# Designing a minibinder for ribosomal protein L30e

How can a small protein grip a surface that mixes greasy side chains, charges and polar backbone? It has to cover the greasy parts while finding partners for the polar groups it takes away from water. That is the problem posed by a largely helical site on 50S ribosomal protein L30e from a Candidatus Aenigmatarchaeota archaeon. All structures and binding outcomes here are computed, and none is measured in the laboratory.

Target: MYIKVIFMKAANIIKDALKNKKLIIGTRTVTRGIKNGLVDTVIFASNCPEYIKSDLNYYAKITGMKLMEFEGNSAKLGETCGKPFNILVVGIKR

Starting binder, 84 residues: PSEKDERAAELYAEFFESLPDPDPILIQAYRESERRMKENGGSLEVALEVAEALQAVAERDPDISEEEKRDIREFVRRLRELAQ

Predicted starting complex, target first:
Amino acid sequence: MYIKVIFMKAANIIKDALKNKKLIIGTRTVTRGIKNGLVDTVIFASNCPEYIKSDLNYYAKITGMKLMEFEGNSAKLGETCGKPFNILVVGIKR
Amino acid sequence: PSEKDERAAELYAEFFESLPDPDPILIQAYRESERRMKENGGSLEVALEVAEALQAVAERDPDISEEEKRDIREFVRRLRELAQ
Repeated sequence: MYIKVIFMKAANIIKDALKNKKLIIGTRTVTRGIKNGLVDTVIFASNCPEYIKSDLNYYAKITGMKLMEFEGNSAKLGETCGKPFNILVVGIKR
Repeated sequence: PSEKDERAAELYAEFFESLPDPDPILIQAYRESERRMKENGGSLEVALEVAEALQAVAERDPDISEEEKRDIREFVRRLRELAQ
């Protein structure tokens, strides 16, 4: 119900970004995009390490980018992106 | 807005103007701070929050010059002093 709706919302955002070729995958690539002002939204997996989340929170304060948690672990986030590997962080380009 | 809020906004503008070729992250920090100050009218809290976040990531960033890191540290120091 609420959990399903929240999960579907994040998944729908990711799927829409994939369709429009605006999805950035991976912590290093997303961080580089953030620093250059190219990222509108960042979505991180539920098992994302604290040191990564801490930096993402700082970047959100600095840049005003949206930051949200994916309601699922990195395996589920990878699956949502259509990838056979775990993904901790994705970004959505402007 | 309070006298401290006005002073904080001045310090932020002064800091940004002192940078001849600022890293893109500094430009974003200025723009975000300006936007929040305009929307909320509270400048000191915004300036300090953004500056401290900027310091936290900048200290570990090899792409940010030592001069810029020094300027960020001084900027944070001045904002903290103002907040006391």

The binder faces the site with its second and third helices. Each mutant is made from the working design, the best so far, and replaces it only if predicted to bind better. Mutations come in pairs, so their separate effects remain uncertain.

## G42P and V50I

Might the G42P/V50I mutant be expected to bind more poorly?

Prediction: No, it should bind better, and it becomes the working design.

Loop position 42 makes no lasting contact as glycine or proline. In helix 3, Ile50 only grazes target Lys61 and Ile62, as valine did. Binder Arg36 gains a hydrogen bond to the target's Lys61 backbone. A stiffer loop or better internal packing may help indirectly.

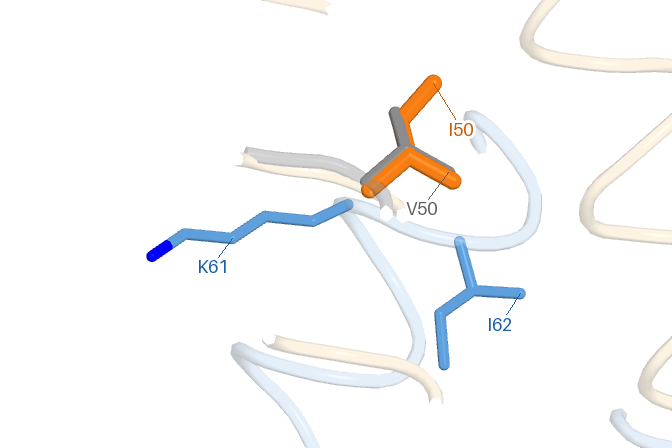
V50I near target Lys61 and Ile62, with the old side chain gray, the new one orange and target residues blue. Only one of the repeated predictions is pictured each time, with dashes for its possible hydrogen bonds; the discussion ignores those that don't recur across predictions.

## P24L and E32F

Is the P24L/E32F mutant a poorer binder than the working design?

Prediction: Yes, a poorer binder.

Both positions lie in helix 2. Leu24 rests on target Asn36, which proline only brushed, and Phe32 adds target Gly64 to glutamate's contacts with Ile62 and Thr63. However, binder Gln28 trades target Thr63 for Gly37, and binder Arg36 loses its hydrogen bond. The added bulk may displace useful neighbors.

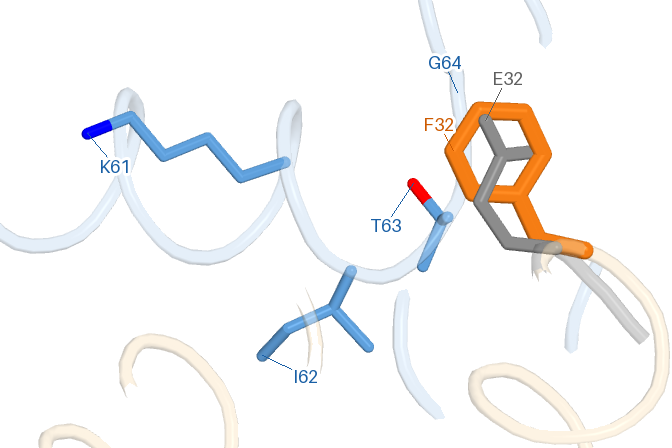
E32F beside target Lys61, Ile62, Thr63 and Gly64.

## A53V and L54F

How does predicted affinity change with A53V and L54F?

Prediction: It falls sharply.

In helix 3, Ala53 nestles against target Tyr58, Lys61 and Ile62, while Leu54 skims Ile62. The mutant has no reliable bound structure, so its contacts are unknown. Larger side chains plausibly crowd this close approach.

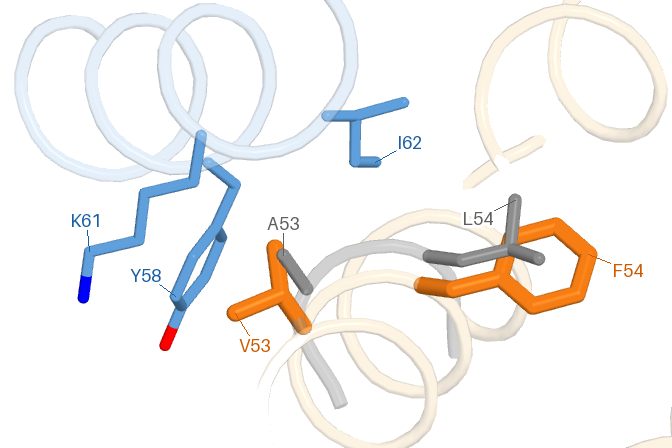
A53V and L54F with target Tyr58, Lys61 and Ile62.

## E32D and R60Y

What do E32D and R60Y do to affinity?

Prediction: They lower it greatly.

Asp32 keeps glutamate's contacts with target Ile62 and Thr63. In helix 3, uncharged Tyr60 gives up arginine's salt bridge to target Asp55 and finds no replacement. That loss is the likelier cause, despite a new bridge from binder Asp23 to target Lys35.

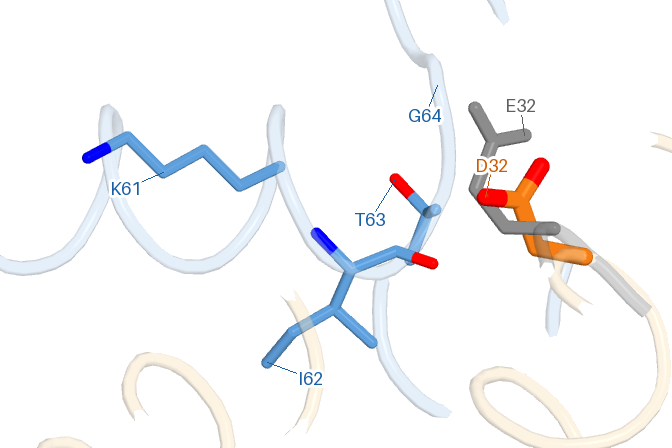
E32D beside target Lys61, Ile62, Thr63 and Gly64.

## L54A and R60I

Might L54A with R60I be expected to weaken binding?

Prediction: Yes, much poorer binding is expected.

No dependable complex emerges. Isoleucine cannot supply Arg60's positive charge to target Asp55. Leu54 has little contact with target Ile62 to lose, but trimming it could loosen the binder's own core.

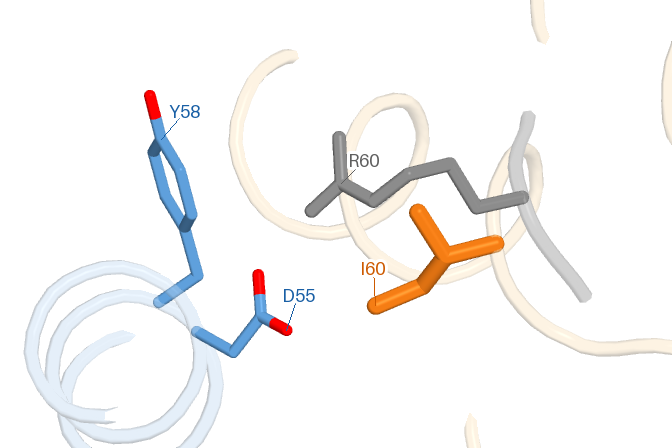
R60I with target Asp55 and Tyr58.

## E32P and A56L

Is the E32P/A56L mutant a poorer binder?

Prediction: Yes, it is poorer.

Leu56, in helix 3, lies against target Tyr58 just as alanine did. Pro32 loses glutamate's contacts with target Ile62 and Thr63, and binder Arg36's hydrogen bond disappears. Proline lacks a backbone NH and may distort helix 2.

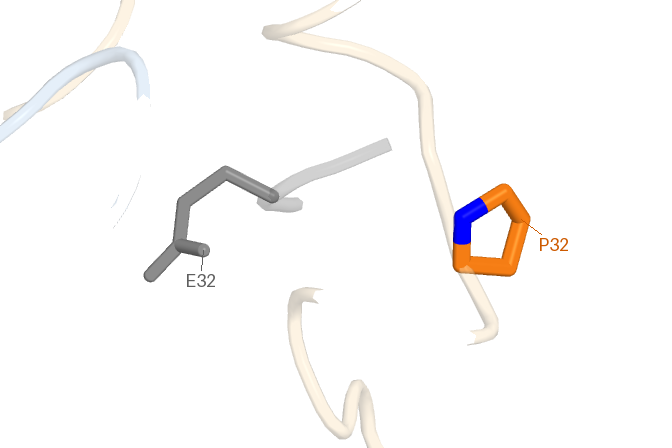
E32P, with the old binder laid onto the new pose and no target residue near enough to draw.

## I25M and E49K

What change in predicted affinity follows I25M and E49K?

Prediction: A steep fall.

Ile25, in helix 2, sits against target Lys35, Tyr59 and Ile62, and Glu49, in helix 3, against target Lys61. Neither replacement holds a contact, the binder shifts, and its Glu32 leaves target Thr63. Flexible methionine may anchor less well, while Lys49 may repel target Lys61.

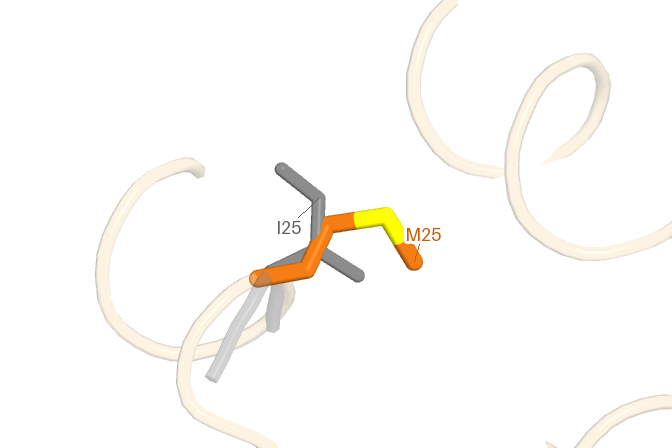
I25M, with the old binder laid onto the new pose and no target residue near enough to draw.

## R60M and D61Q

What do R60M and D61Q do to affinity?

Prediction: They reduce it substantially.

Two salt bridges go: binder Arg60 to target Asp55, and the binder's loop residue Asp61 to target Lys35. Met60 merely brushes Asp55, while Gln61 hydrogen-bonds to target Lys35 and Tyr59. These neutral contacts appear to be poor substitutes for paired charges.

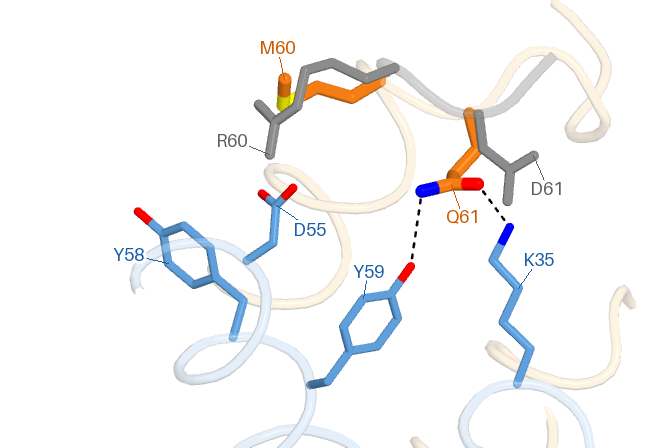
D61Q and R60M with target Lys35, Asp55, Tyr58 and Tyr59.

## I25Q and R36Q

Might the I25Q/R36Q mutant be expected to bind more poorly?

Prediction: Yes, far more poorly.

The mutant cannot be placed reliably on the target. Gln25 puts a polar amide where isoleucine covered target Tyr59 and Ile62, probably a poor match. In helix 2, the shorter Gln36 may also miss the target Lys61 backbone that arginine reached.

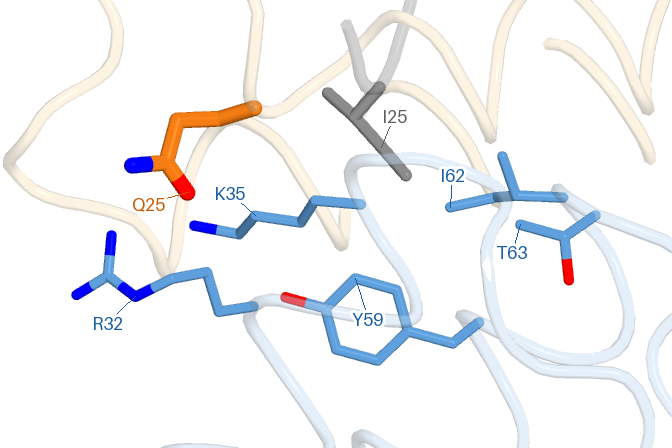
I25Q, with the mutant laid onto the earlier pose, near target Arg32, Lys35, Tyr59, Ile62 and Thr63.

## Y12A and V57I

Is the Y12A/V57I mutant a poorer binder?

Prediction: No, it is a better binder, and both mutations are carried forward.

Position 12, in helix 1, has no sustained target contact either way. In helix 3, Ile57 keeps valine's contacts with target Tyr58, Tyr59 and Ile62 and also reaches Asp55. Its extra carbon may fill the space better, though Y12A could contribute indirectly.

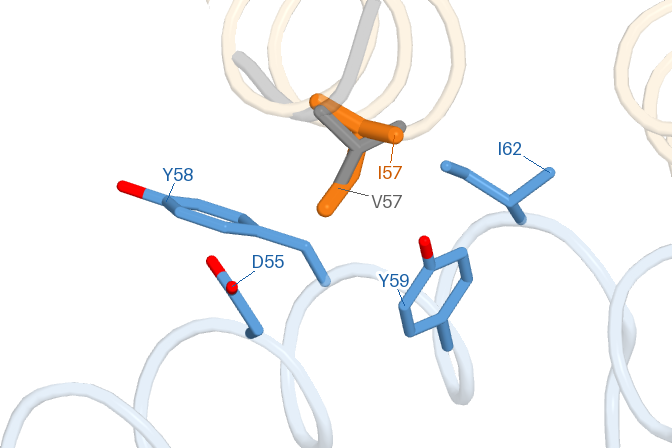
V57I among target Asp55, Tyr58, Tyr59 and Ile62.

## A53E and I57L

How does predicted affinity respond to A53E and I57L?

Prediction: It drops a long way.

Both positions lose target Ile62 while keeping their other contacts. Binder Ile25 loses it too, and binder Glu32 and Glu49 leave target Thr63 and Lys61, respectively. A bridge from binder Asp23 to target Lys35 does not compensate. Glutamate's size and charge, or leucine's different branching, may spoil the fit around Ile62.

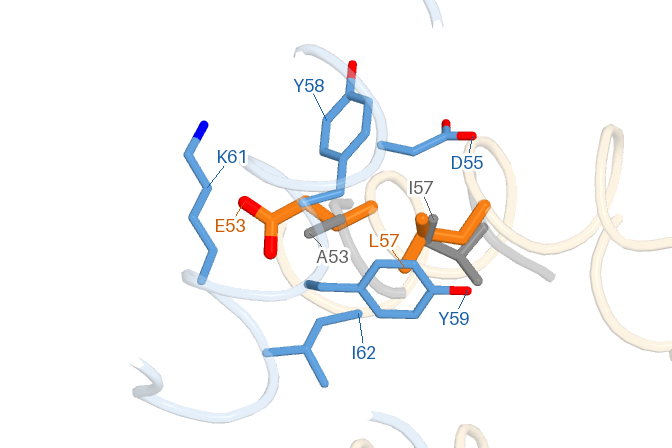
I57L and A53E with target Asp55, Tyr58, Tyr59, Lys61 and Ile62.

## I25E and I57E

What do I25E and I57E do to affinity?

Prediction: They lower it severely.

Both isoleucines cover target Tyr59 and Ile62, and the mutant yields no trustworthy bound arrangement. Burying two carboxylates on this greasy patch would be costly, and Glu57 may also repel target Asp55.

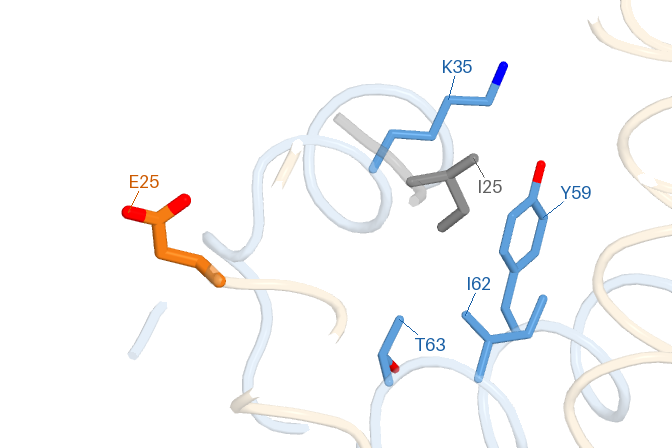
I25E, with the mutant laid onto the earlier pose, near target Lys35, Tyr59, Ile62 and Thr63.

## Q28H and R60K

Might Q28H with R60K be expected to weaken binding?

Prediction: Yes, and by a wide margin.

In helix 2, His28 keeps glutamine's contact with target Gly37 but loses Thr63. Lys60 preserves the salt bridge to target Asp55. These small changes do not fully explain the drop. The histidine ring may fit badly, or arginine's geometry may matter as well as its charge.

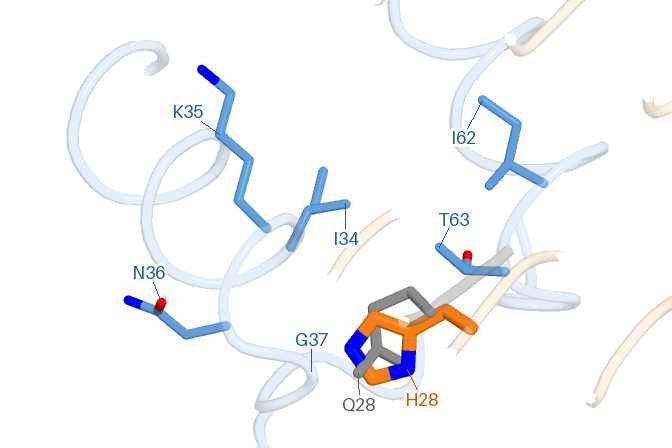
Q28H beside target Ile34, Lys35, Asn36, Gly37, Ile62 and Thr63.

## Q28T and E32N

Is the Q28T/E32N mutant a poorer binder?

Prediction: No, it binds better, and it becomes the working design.

Thr28 retains contact with target Gly37 and Thr63 and adds hydrogen bonds to the Lys35 and Gly37 backbone. Asn32 stays against target Ile62 and Thr63, leaves Gly64, and bonds to the Lys61 and Ile62 backbone. These short polar side chains seem to suit the target's helix ends, outweighing the loss of binder Arg36's hydrogen bond.

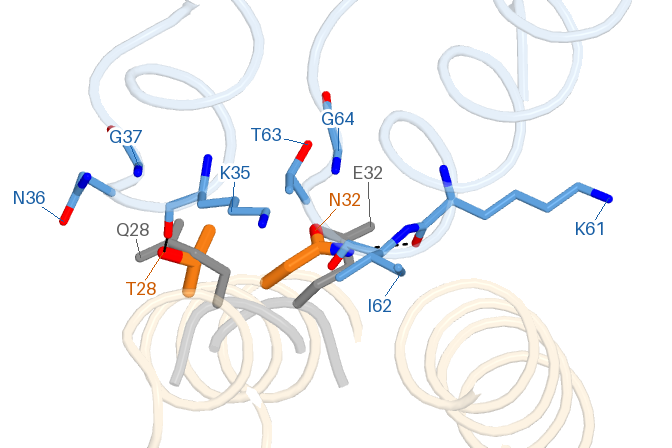
Q28T and E32N with target Lys35 to Gly37 and Lys61 to Gly64.

## I50A and L54I

How does predicted affinity change with I50A and L54I?

Prediction: It falls.

Position 50 still skims target Lys61 and Ile62, and position 54 still meets Ile62. The losses lie elsewhere: binder Asn32 drops its bond to target Lys61, and both it and binder Ile57 lose their packing against Ile62. The mutated positions may therefore support their neighbors.

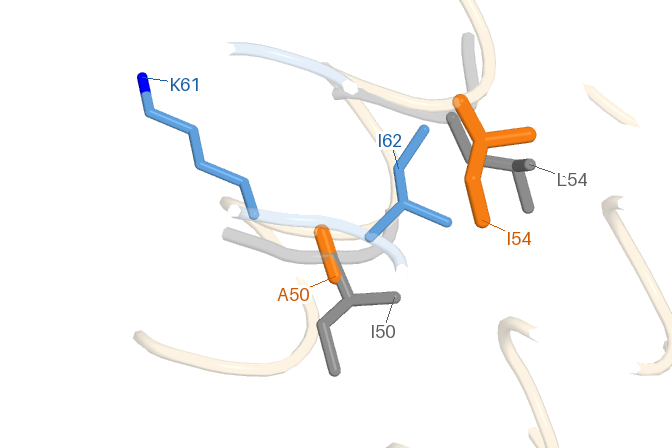
I50A and L54I near target Lys61 and Ile62.

## P24L and R36A

What do P24L and R36A do to affinity?

Prediction: They cut it sharply.

Proline now rests on target Asn36, whereas Leu24 only grazes Lys35 and Asn36. Ala36 loses arginine's faint contact with target Lys61, and binder Thr28 no longer packs against target Gly37. These modest losses leave the size of the fall unexplained.

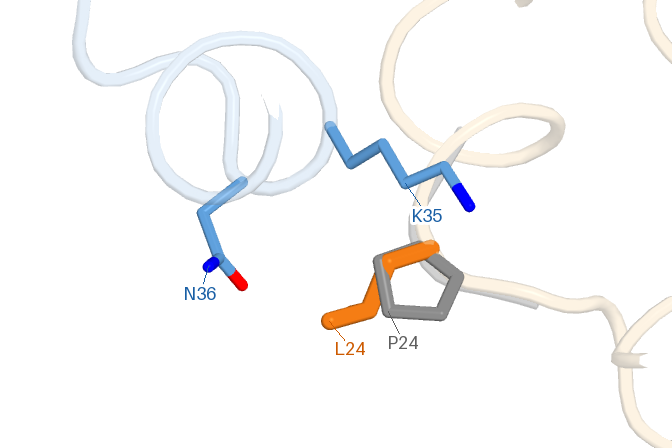
P24L beside target Lys35 and Asn36.

## R35L and I57D

Might the R35L/I57D mutant be expected to bind more poorly?

Prediction: Yes, much more poorly.

In helix 2, Leu35 loses only arginine's glancing contact with target Gly64. Asp57 touches and hydrogen-bonds to target Tyr59 but abandons Asp55, Tyr58 and Ile62, while binder Ile25 loses Tyr59. One hydrogen bond probably cannot repay so much lost nonpolar contact.

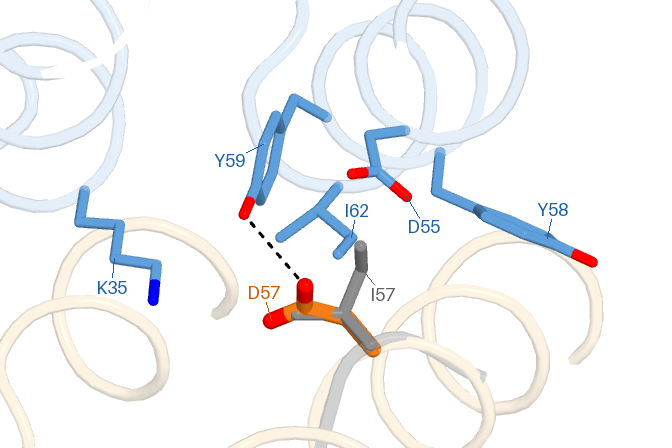
I57D with target Lys35, Asp55, Tyr58, Tyr59 and Ile62.

## I25W and N32Q

Is the I25W/N32Q mutant a poorer binder?

Prediction: Yes, a far poorer one.

Trp25 adds target Ile34 to isoleucine's contacts, and binder Asp23, Pro24 and Arg35 gain interactions. Yet the longer Gln32 loses asparagine's backbone hydrogen bonds, binder Thr28 leaves target Gly37, and binder Leu54 leaves target Ile62. Precise fit appears to matter more than added contact.

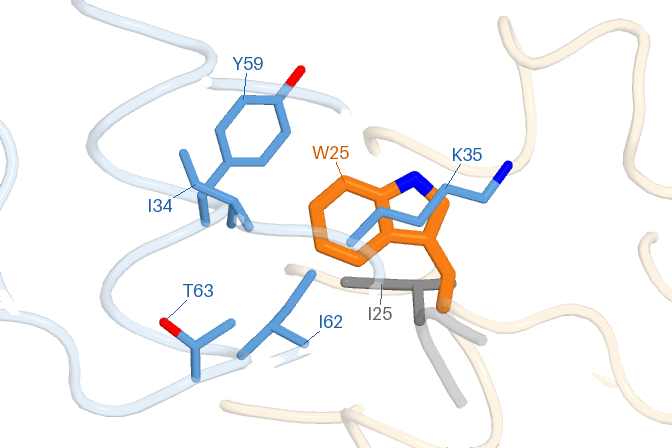
I25W with target Ile34, Lys35, Tyr59, Ile62 and Thr63.

## A29V and A56R

What change in predicted affinity follows A29V and A56R?

Prediction: Affinity declines.

Val29, in helix 2, presses on target Ile62, which alanine only brushed, and binder Ile50 joins it. Arg56 adds a hydrogen bond to alanine's contact with target Tyr58. However, binder Asn32 loses its Ile62 packing and Lys61 bond, and binder Glu49 leaves target Lys61. The larger side chains may nudge the helices out of position.

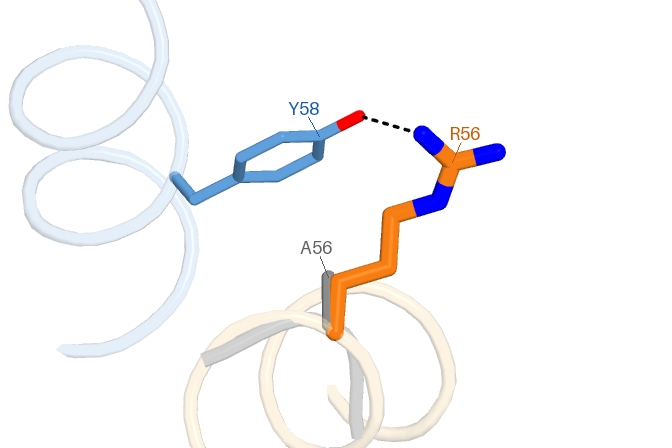
A56R beside target Tyr58.

## What this target wants from a binder

The best design carries Y12A, Q28T, E32N, G42P, V50I and V57I. It has a confidently modelled interface and is predicted to bind far better than the starting binder.

Final binder: PSEKDERAAELAAEFFESLPDPDPILITAYRNSERRMKENGPSLEVALEIAEALQAIAERDPDISEEEKRDIREFVRRLRELAQ

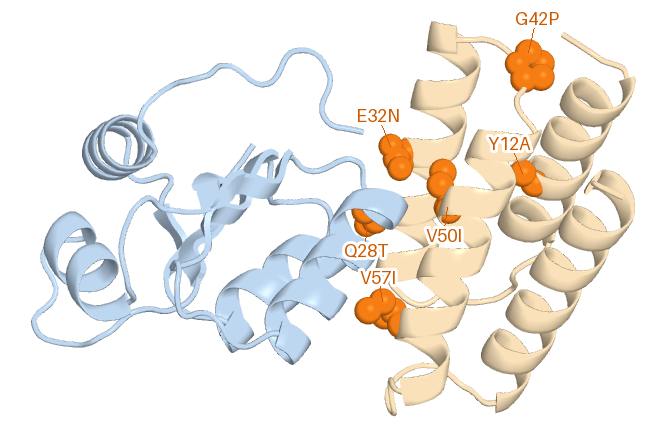
The final complex, with the target pale blue, the binder pale orange and side chains that differ from the start as orange spheres.

The predictions favor a snug nonpolar center, with binder Ile25 and Ile57 covering target Tyr59 and Ile62 and binder Leu54 alongside. Small alanines at binder positions 53 and 56 suit the close approach to target Tyr58.

Around that center, they favor short polar side chains, binder Thr28 and Asn32, that hydrogen-bond to the target's backbone. At the rim, they favor keeping binder Arg60 opposite target Asp55, Asp61 opposite target Lys35, Glu49 beside target Lys61 and Pro24 against target Asn36.

With the caution that every mutation has a partner, the predictions argue against polar or charged residues at binder positions 25 and 57, extra bulk at 25, 29, 53 or 56, proline at 32, and any of the tested replacements for Arg60, even lysine.